# Mutating a nanobody against an archaeal HEPN domain protein

The target was an archaeal HEPN domain-containing protein, and the binder was a 121-residue nanobody.

Target sequence: MKGYEECMGNGLLRKIPPSRQKAGESMKAAKNWIGEAEKNIQNQTFNSSVISSYLAMFHSARSILFKDGVREKSHFCIARYLEEKYAKPGSLEQKWIDLLDYYRDLRHERPIQHKFFH

Starting nanobody: QVQLVESGGGLVQAGGSLRLSCAASGRDFNTLPMGWFRQAPGKEREFVAVVVAGFGITDYAHSVKGRFTISRDNAKNTVYLQMNSLKPEDTAVYYCAVEVSLKNRRRRRYWGQGTQVTVSS

Structure prediction before any mutation:
């Protein structure tokens, strides 16, 4: 998938009414997943740590989309939206988009050490 | 321009400990995965440990789990490998690595020069 334009053209990002309530609910979910990630990291449970950390980032990103009145149909496209509307204009550093992309892919790998840096 | 410099290698008796350091420079590393690999004579370079980007999540090769601990000091741009209960089979050149994003979402790995660890019987 190439980027934001393709996400829009394929209907994987759609306009919806902006909602501060849904944005707030997503932010609460993100905070709960941060708590789970911290527990999983302390317990050194790798797969659970990756999954819960990703969910924390995902729900934080989704909060932004709800505030902007956008609904994603693909996890890939949520990152493309943030890249286009936040990173390119300078409101968000690109490194956080790269991190979101990295964790999205990482949560599917087993065992992780065979895919580290490949 | 990324540079990685390893230190802390040396000769140690079996059962002993060493702490390797990798000083990174040239950019912000806080959101980048960093790790350690090793290469014994006549063998391919193999994964040892990683601290995954952003949240301090770690993973280890099965052969070192419970004996080695990777950690990161973001203020110093430094990654450490604490090696305990060392065995002769841990003898290798240890390499620090980082993976960075390039354009078109390609990724590139950078390596340090390596530091020798020798574990004697």

The site was a largely helical face including target Phe46, Tyr102 and Tyr103, with Phe116 and Phe117 near the C-terminus. Numbering is sequential along each chain, not by an antibody scheme. All structures, and all gains, losses and ties in binding, were computational estimates rather than measurements.

Every mutation was made in the nanobody, on the best design so far (the baseline).

## 1. p.Arg109Pro

The p.Arg109Pro mutant showed better predicted binding and became the baseline. In CDR3, arginine had hydrogen-bonded to the backbone of target Phe116 and Phe117. Proline gave up those bonds but stayed against Phe117, which the binder's Trp111 now also reached. Nonpolar packing may have been worth more here.

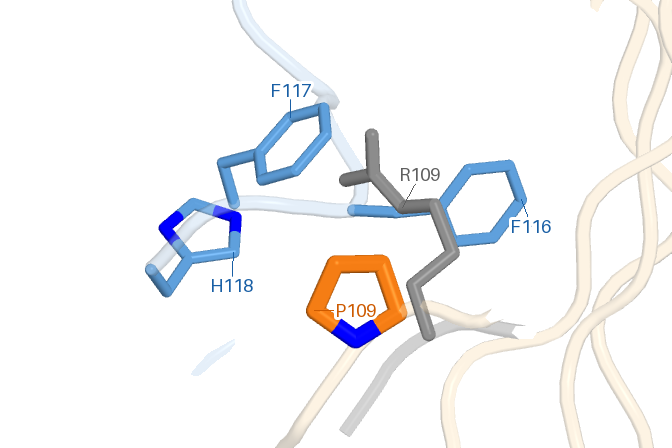
Position 109 in p.Arg109Pro, with the old side chain gray, the new one orange, and target Phe116, Phe117 and His118 blue. Throughout, dashed lines are the polar contacts of just the one model drawn; the text goes by what most predictions agree on, which may be fewer bonds.

## 2. p.Glu99Pro

With p.Glu99Pro, the binder was expected to bind about as tightly, so the baseline stood. The CDR3 glutamate had only grazed the target, whereas proline rested on target Phe116 and Phe117. The pose shifted, however, and contacts gained with target Ala37, Asp98 and Leu99 apparently offset losses elsewhere.

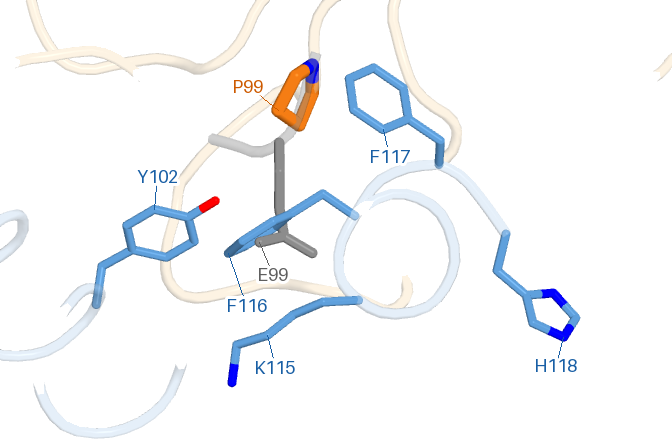
The p.Glu99Pro site with target Tyr102 and Lys115 through His118.

## 3. p.Phe55Ile + p.Asp59Tyr

Set against the baseline, p.Phe55Ile + p.Asp59Tyr was far inferior in predicted binding and was dropped. In CDR2, Phe55 had lain against target Ser53, Met57 and Tyr103, and Asp59 against target Phe46. The mutant could not be placed reliably, and neither mutation could be blamed individually.

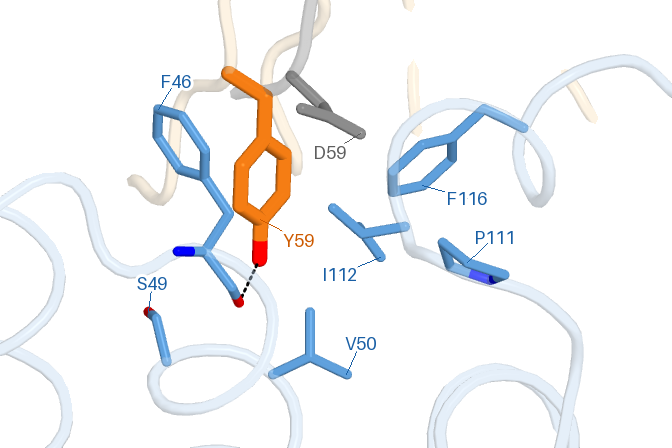
The p.Asp59Tyr site with nearby target residues, including Phe46, Val50 and Phe116.

## 4. p.Arg105Pro

After p.Arg105Pro, predicted affinity was much lower, and the mutant was discarded. This CDR3 arginine had hydrogen-bonded to the backbone of target Lys2 and touched Phe76, Asp101 and the like-charged Arg80. Proline, short and unable to donate a hydrogen bond, held no stable contact, and the pose moved.

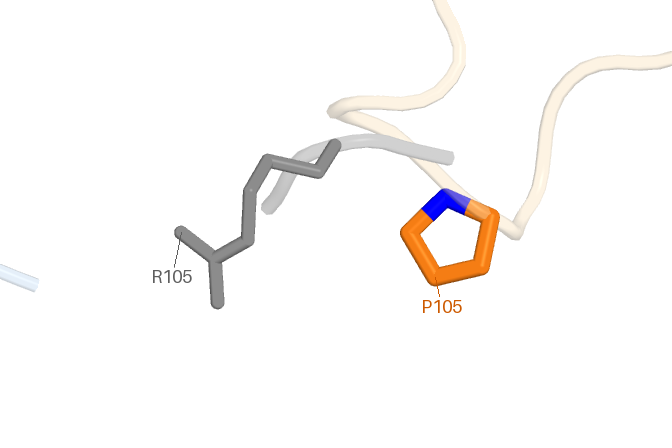
The p.Arg105Pro site, with the old binder overlaid on the new pose and no target residue near enough to draw.

## 5. p.Val50Phe + p.Ala53Leu

The p.Val50Phe + p.Ala53Leu mutant showed poorer predicted binding and was not kept. In CDR2, phenylalanine traded valine's contact with target Phe116 for Phe46 and His114, while position 53 kept its backbone hydrogen bond to target Tyr103. Added bulk at either position may have been the problem.

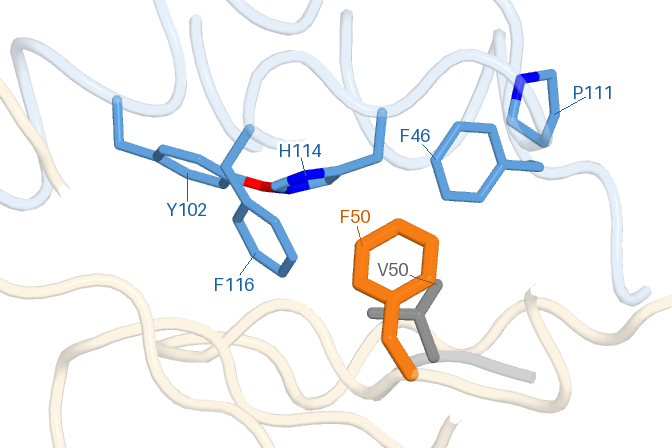
The p.Val50Phe site with target Phe46, Tyr102, Pro111, His114 and Phe116.

## 6. p.Glu99Tyr

With p.Glu99Tyr, the binder was expected to bind far less tightly, leaving the baseline unchanged. Tyrosine settled against target Phe116, but binder Asp28, Thr31 and Ser101 lost their contacts with target Lys95, Trp96 and Asp98, respectively. Since proline had been tolerated, the large ring was a likelier culprit than the lost charge.

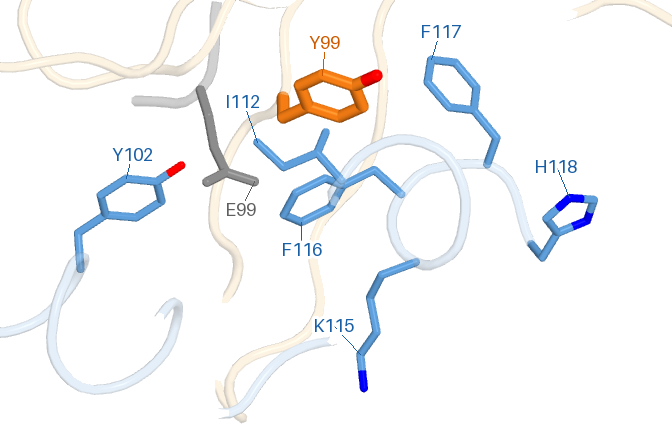
The p.Glu99Tyr site with target residues including Tyr102, Phe116 and Phe117.

## 7. p.Asp59Met

The p.Asp59Met mutant was far inferior to the baseline in modelled binding and was dropped. Methionine might seem a natural partner for target Phe46, yet no dependable pose emerged. Replacing Asp59 alone was enough to unsettle the model, which its modest contact did not explain.

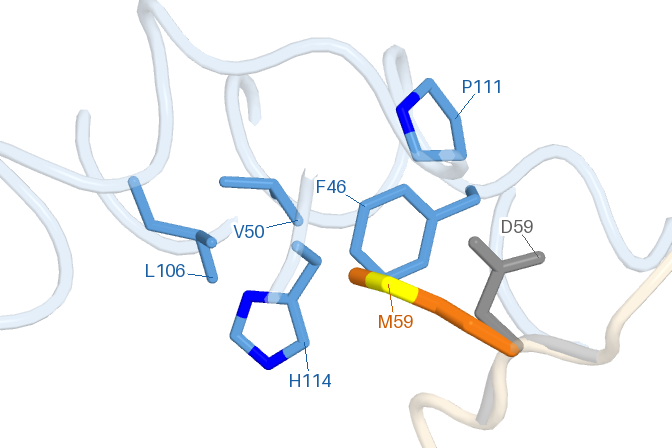
The p.Asp59Met mutant overlaid on the earlier pose, with target residues including Phe46, Val50 and Leu106.

## 8. p.Val52Ile

After p.Val52Ile, predicted affinity was about the same, and valine stayed. Both side chains at this CDR2 position touched target Tyr102 and Tyr103, with isoleucine exchanging Leu106 for Phe46. This hydrophobic patch seemed to accept an extra carbon without rewarding it.

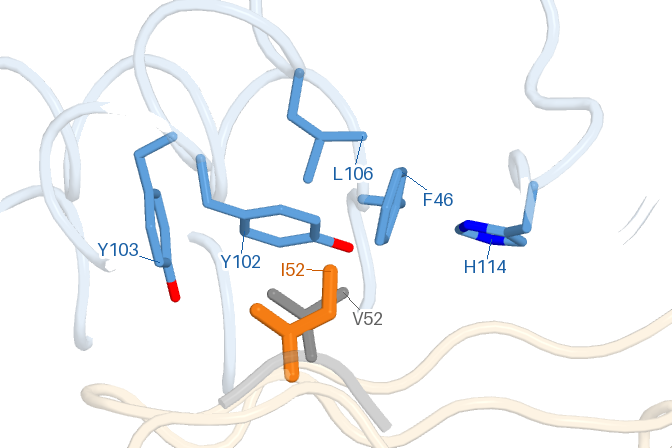
The p.Val52Ile site with target Phe46, Tyr102, Tyr103, Leu106 and His114.

## 9. p.Gly56Ala + p.Ile57Asn

The p.Gly56Ala + p.Ile57Asn mutant showed better predicted binding and became the baseline. In CDR2, asparagine retained isoleucine's contacts with target Ile41, Phe46, Val50 and Tyr103 while adding hydrogen bonds to Ser49 (side chain and backbone), Ser53 and Tyr103. An amide plausibly suited this hydroxyl-lined pocket.

Binder Ala56 only brushed the target, and its neighbor Phe55 newly reached target Ala37 and Ala56. The credit belonged to the pair, as neither mutation was tried alone.

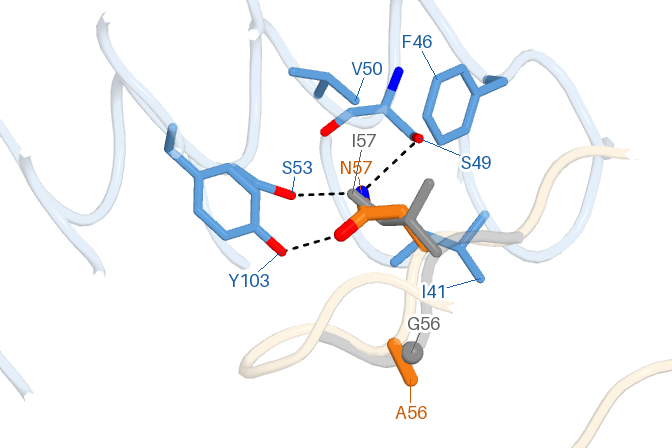
The p.Gly56Ala + p.Ile57Asn sites with target Ile41, Phe46, Ser49, Val50, Ser53 and Tyr103.

## 10. p.Gly54Asp

With p.Gly54Asp, the binder was expected to bind much less tightly, so glycine stayed. Neither residue made much target contact. However, binder Ala53 lost its backbone hydrogen bond to target Tyr103, and binder Phe55 left target Ala37 and Ala56. The CDR2 loop may have needed glycine's flexibility or small size.

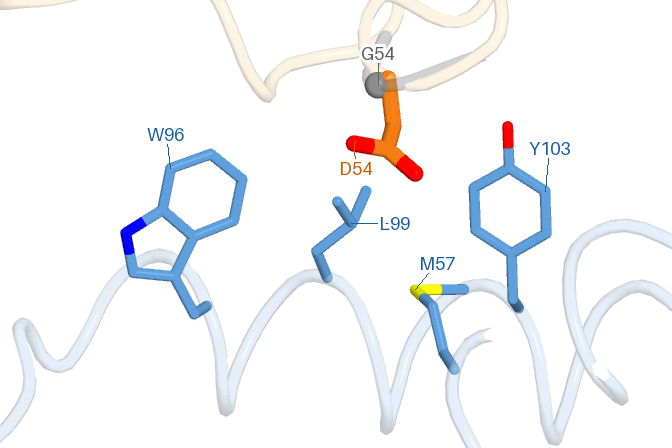
The p.Gly54Asp site with target Met57, Trp96, Leu99 and Tyr103.

## 11. p.Thr31Ser

Against the baseline, p.Thr31Ser was inferior in predicted binding and was set aside. The CDR1 threonine had touched target Lys95, Trp96 and Leu99, while serine reached only Lys95. The missing methyl group had probably supplied useful nonpolar contact.

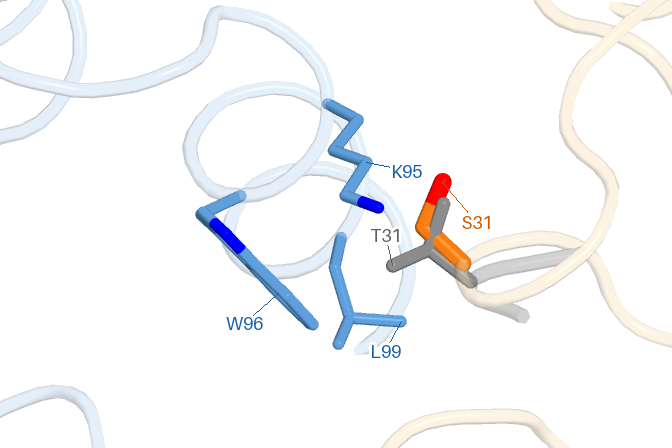
The p.Thr31Ser site with target Lys95, Trp96 and Leu99.

## 12. p.Pro33Ser

After p.Pro33Ser, predicted affinity was higher, and this mutant became the baseline. The CDR1 proline had leaned on target Tyr102 and Phe116, whereas serine hydrogen-bonded to Tyr102 and touched Phe117. Binder Leu32 and Glu99 also engaged that tyrosine, the latter through a hydrogen bond.

These gains apparently outweighed losing the salt bridge from binder Asp28 to target Lys95, along with binder Thr31's contacts with Lys95 and Trp96.

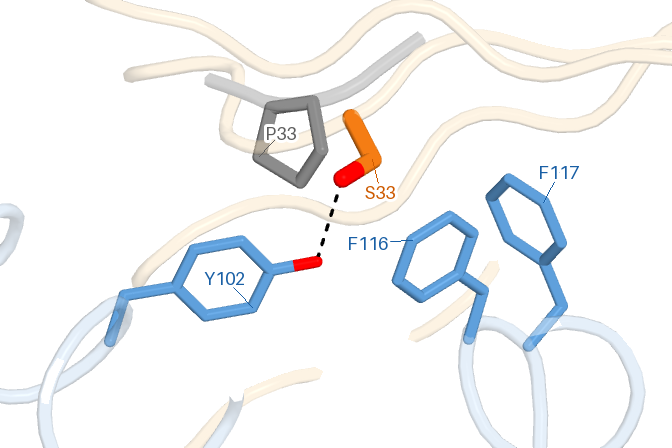
The p.Pro33Ser site with target Tyr102, Phe116 and Phe117.

## 13. p.Arg105Lys + p.Pro109Ser

The p.Arg105Lys + p.Pro109Ser mutant showed poorer predicted binding and was dropped. Lysine still touched target Phe76 but lacked arginine's hydrogen bond to Lys2 and salt bridge with Glu83, and it sat near the like-charged target Arg104. Serine stayed on target Phe117 and bonded to the His118 backbone. Binder Leu32 and Val52 both left target Tyr102. Either mutation could have been responsible.

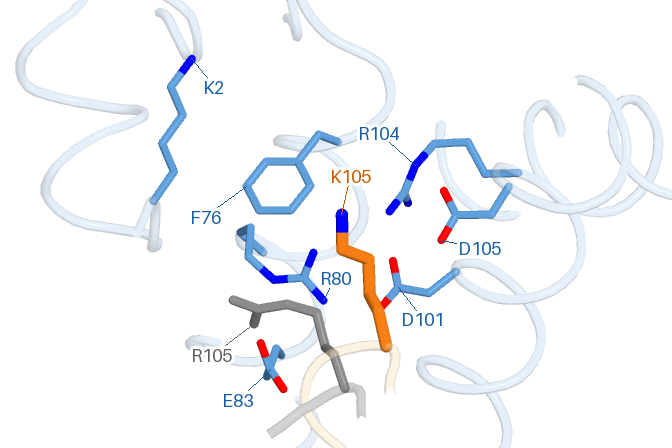
The p.Arg105Lys site with target residues including Lys2, Phe76, Glu83 and Arg104.

## 14. p.Asp59Gly

With p.Asp59Gly, the binder was expected to bind far less tightly, and the baseline held. Removing the side chain beside target Phe46 again left no reliable pose. With both larger and smaller replacements faring badly, something particular to aspartate seemed to matter.

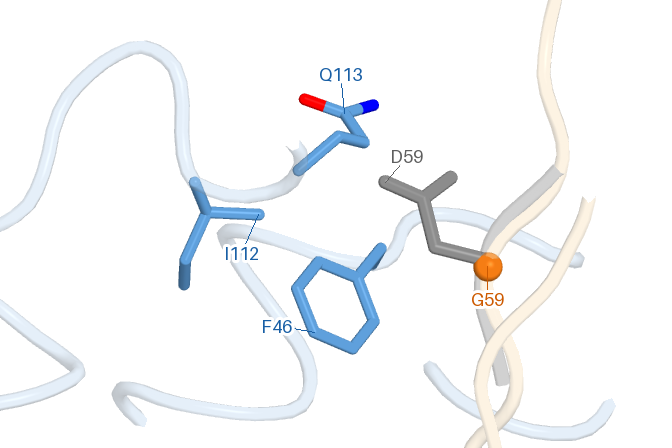
The p.Asp59Gly mutant overlaid on the earlier pose, with target Phe46, Ile112 and Gln113.

## 15. p.Asn57Ser

Compared with the baseline, p.Asn57Ser was far inferior in computed binding and was discarded. Serine kept target Phe46 and a hydrogen bond to Ser49, but lost Ile41 and the bonds to Ser53 and Tyr103. It was probably too short to span a pocket that both isoleucine and asparagine had filled.

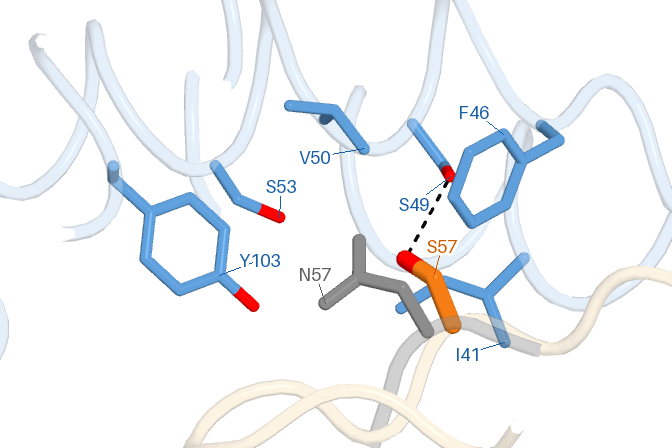
The p.Asn57Ser site with target Ile41, Phe46, Ser49, Val50, Ser53 and Tyr103.

## 16. p.Asn30Arg + p.Ser101Asn

After p.Asn30Arg + p.Ser101Asn, predicted affinity was much lower, so neither was kept. In CDR1, arginine put a positive charge beside target Lys95, which asparagine had only skimmed. In CDR3, position 101 lost its hydrogen bond to target Asp98. Either could have hurt. The binder's Asp28 regained its salt bridge, but its Leu32 and Val52 again left target Tyr102.

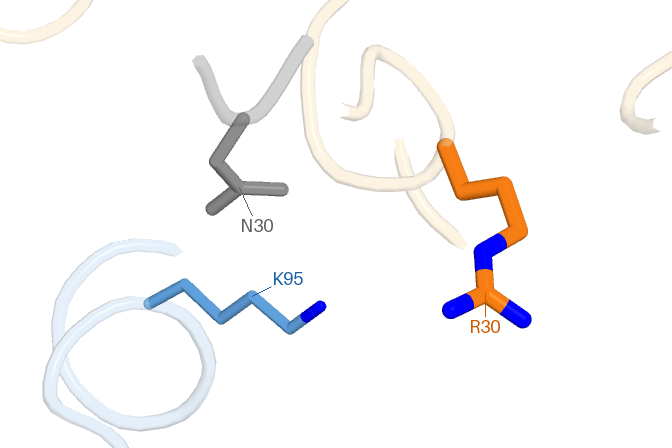
The p.Asn30Arg site with target Lys95, showing the old binder overlaid on the new pose.

## 17. p.Thr58Val

The p.Thr58Val mutant showed essentially unchanged predicted binding and was not adopted. The CDR2 threonine had only grazed target Gln44 and Phe46, and the similarly shaped valine grazed just Phe46. The hydroxyl appeared dispensable.

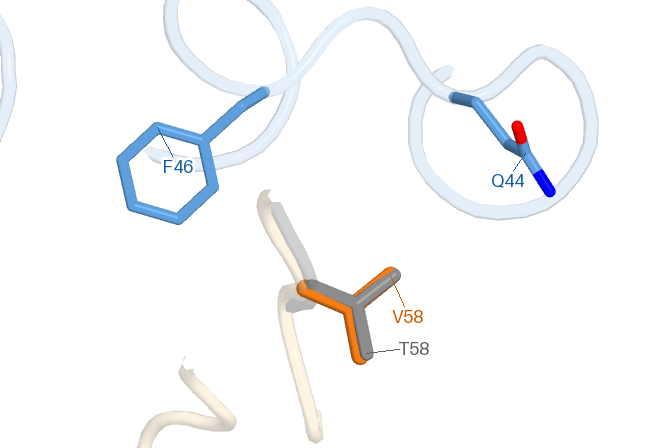
The p.Thr58Val site with target Gln44 and Phe46.

## 18. p.Leu32Val

With p.Leu32Val, the binder was expected to bind about as tightly, so leucine stayed. Both side chains at this CDR1 position rested on target Tyr102, and nearby contacts merely reshuffled. Either aliphatic residue seemed adequate.

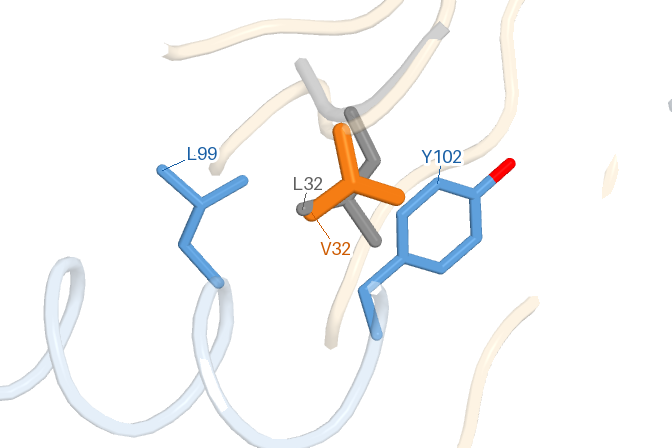
The p.Leu32Val site with target Leu99 and Tyr102.

## What this target wants from a binder

The best design carried p.Pro33Ser + p.Gly56Ala + p.Ile57Asn + p.Arg109Pro. It had a confidently modelled interface and far better predicted binding than the starting nanobody.

Final sequence: QVQLVESGGGLVQAGGSLRLSCAASGRDFNTLSMGWFRQAPGKEREFVAVVVAGFANTDYAHSVKGRFTISRDNAKNTVYLQMNSLKPEDTAVYYCAVEVSLKNRRRRPYWGQGTQVTVSS

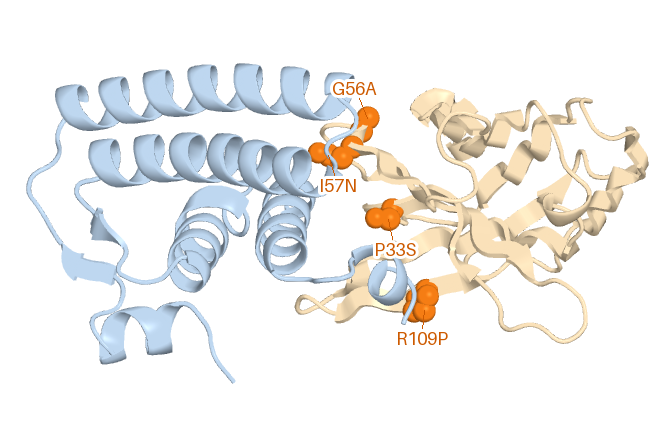
The final complex, with the target pale blue, the binder pale orange and side chains differing from the start as orange spheres.

The predictions favored covering the target's aromatic residues while pairing with its hydroxyl groups. In CDR2, that meant asparagine at 57, alongside Ala56, bonding to target Ser49, Ser53 and Tyr103. Binder Phe55 supplied a ring near target Met57, and valine or isoleucine served at 52.

Around target Tyr102, they favored a small hydrogen-bonding serine at binder position 33, supported by Glu99 and an aliphatic residue at 32. Proline at 109 suited target Phe117, and arginine at 105 reached target Lys2 and Glu83.

They disfavored replacing binder Asp59, shortening Thr31 or Asn57 to serine, and introducing aspartate at 54, tyrosine at 99 or proline at 105. Enlarging positions 50 and 53 together also fared poorly. Restoring the salt bridge to target Lys95 never rescued a mutant that had loosened its hold on Tyr102.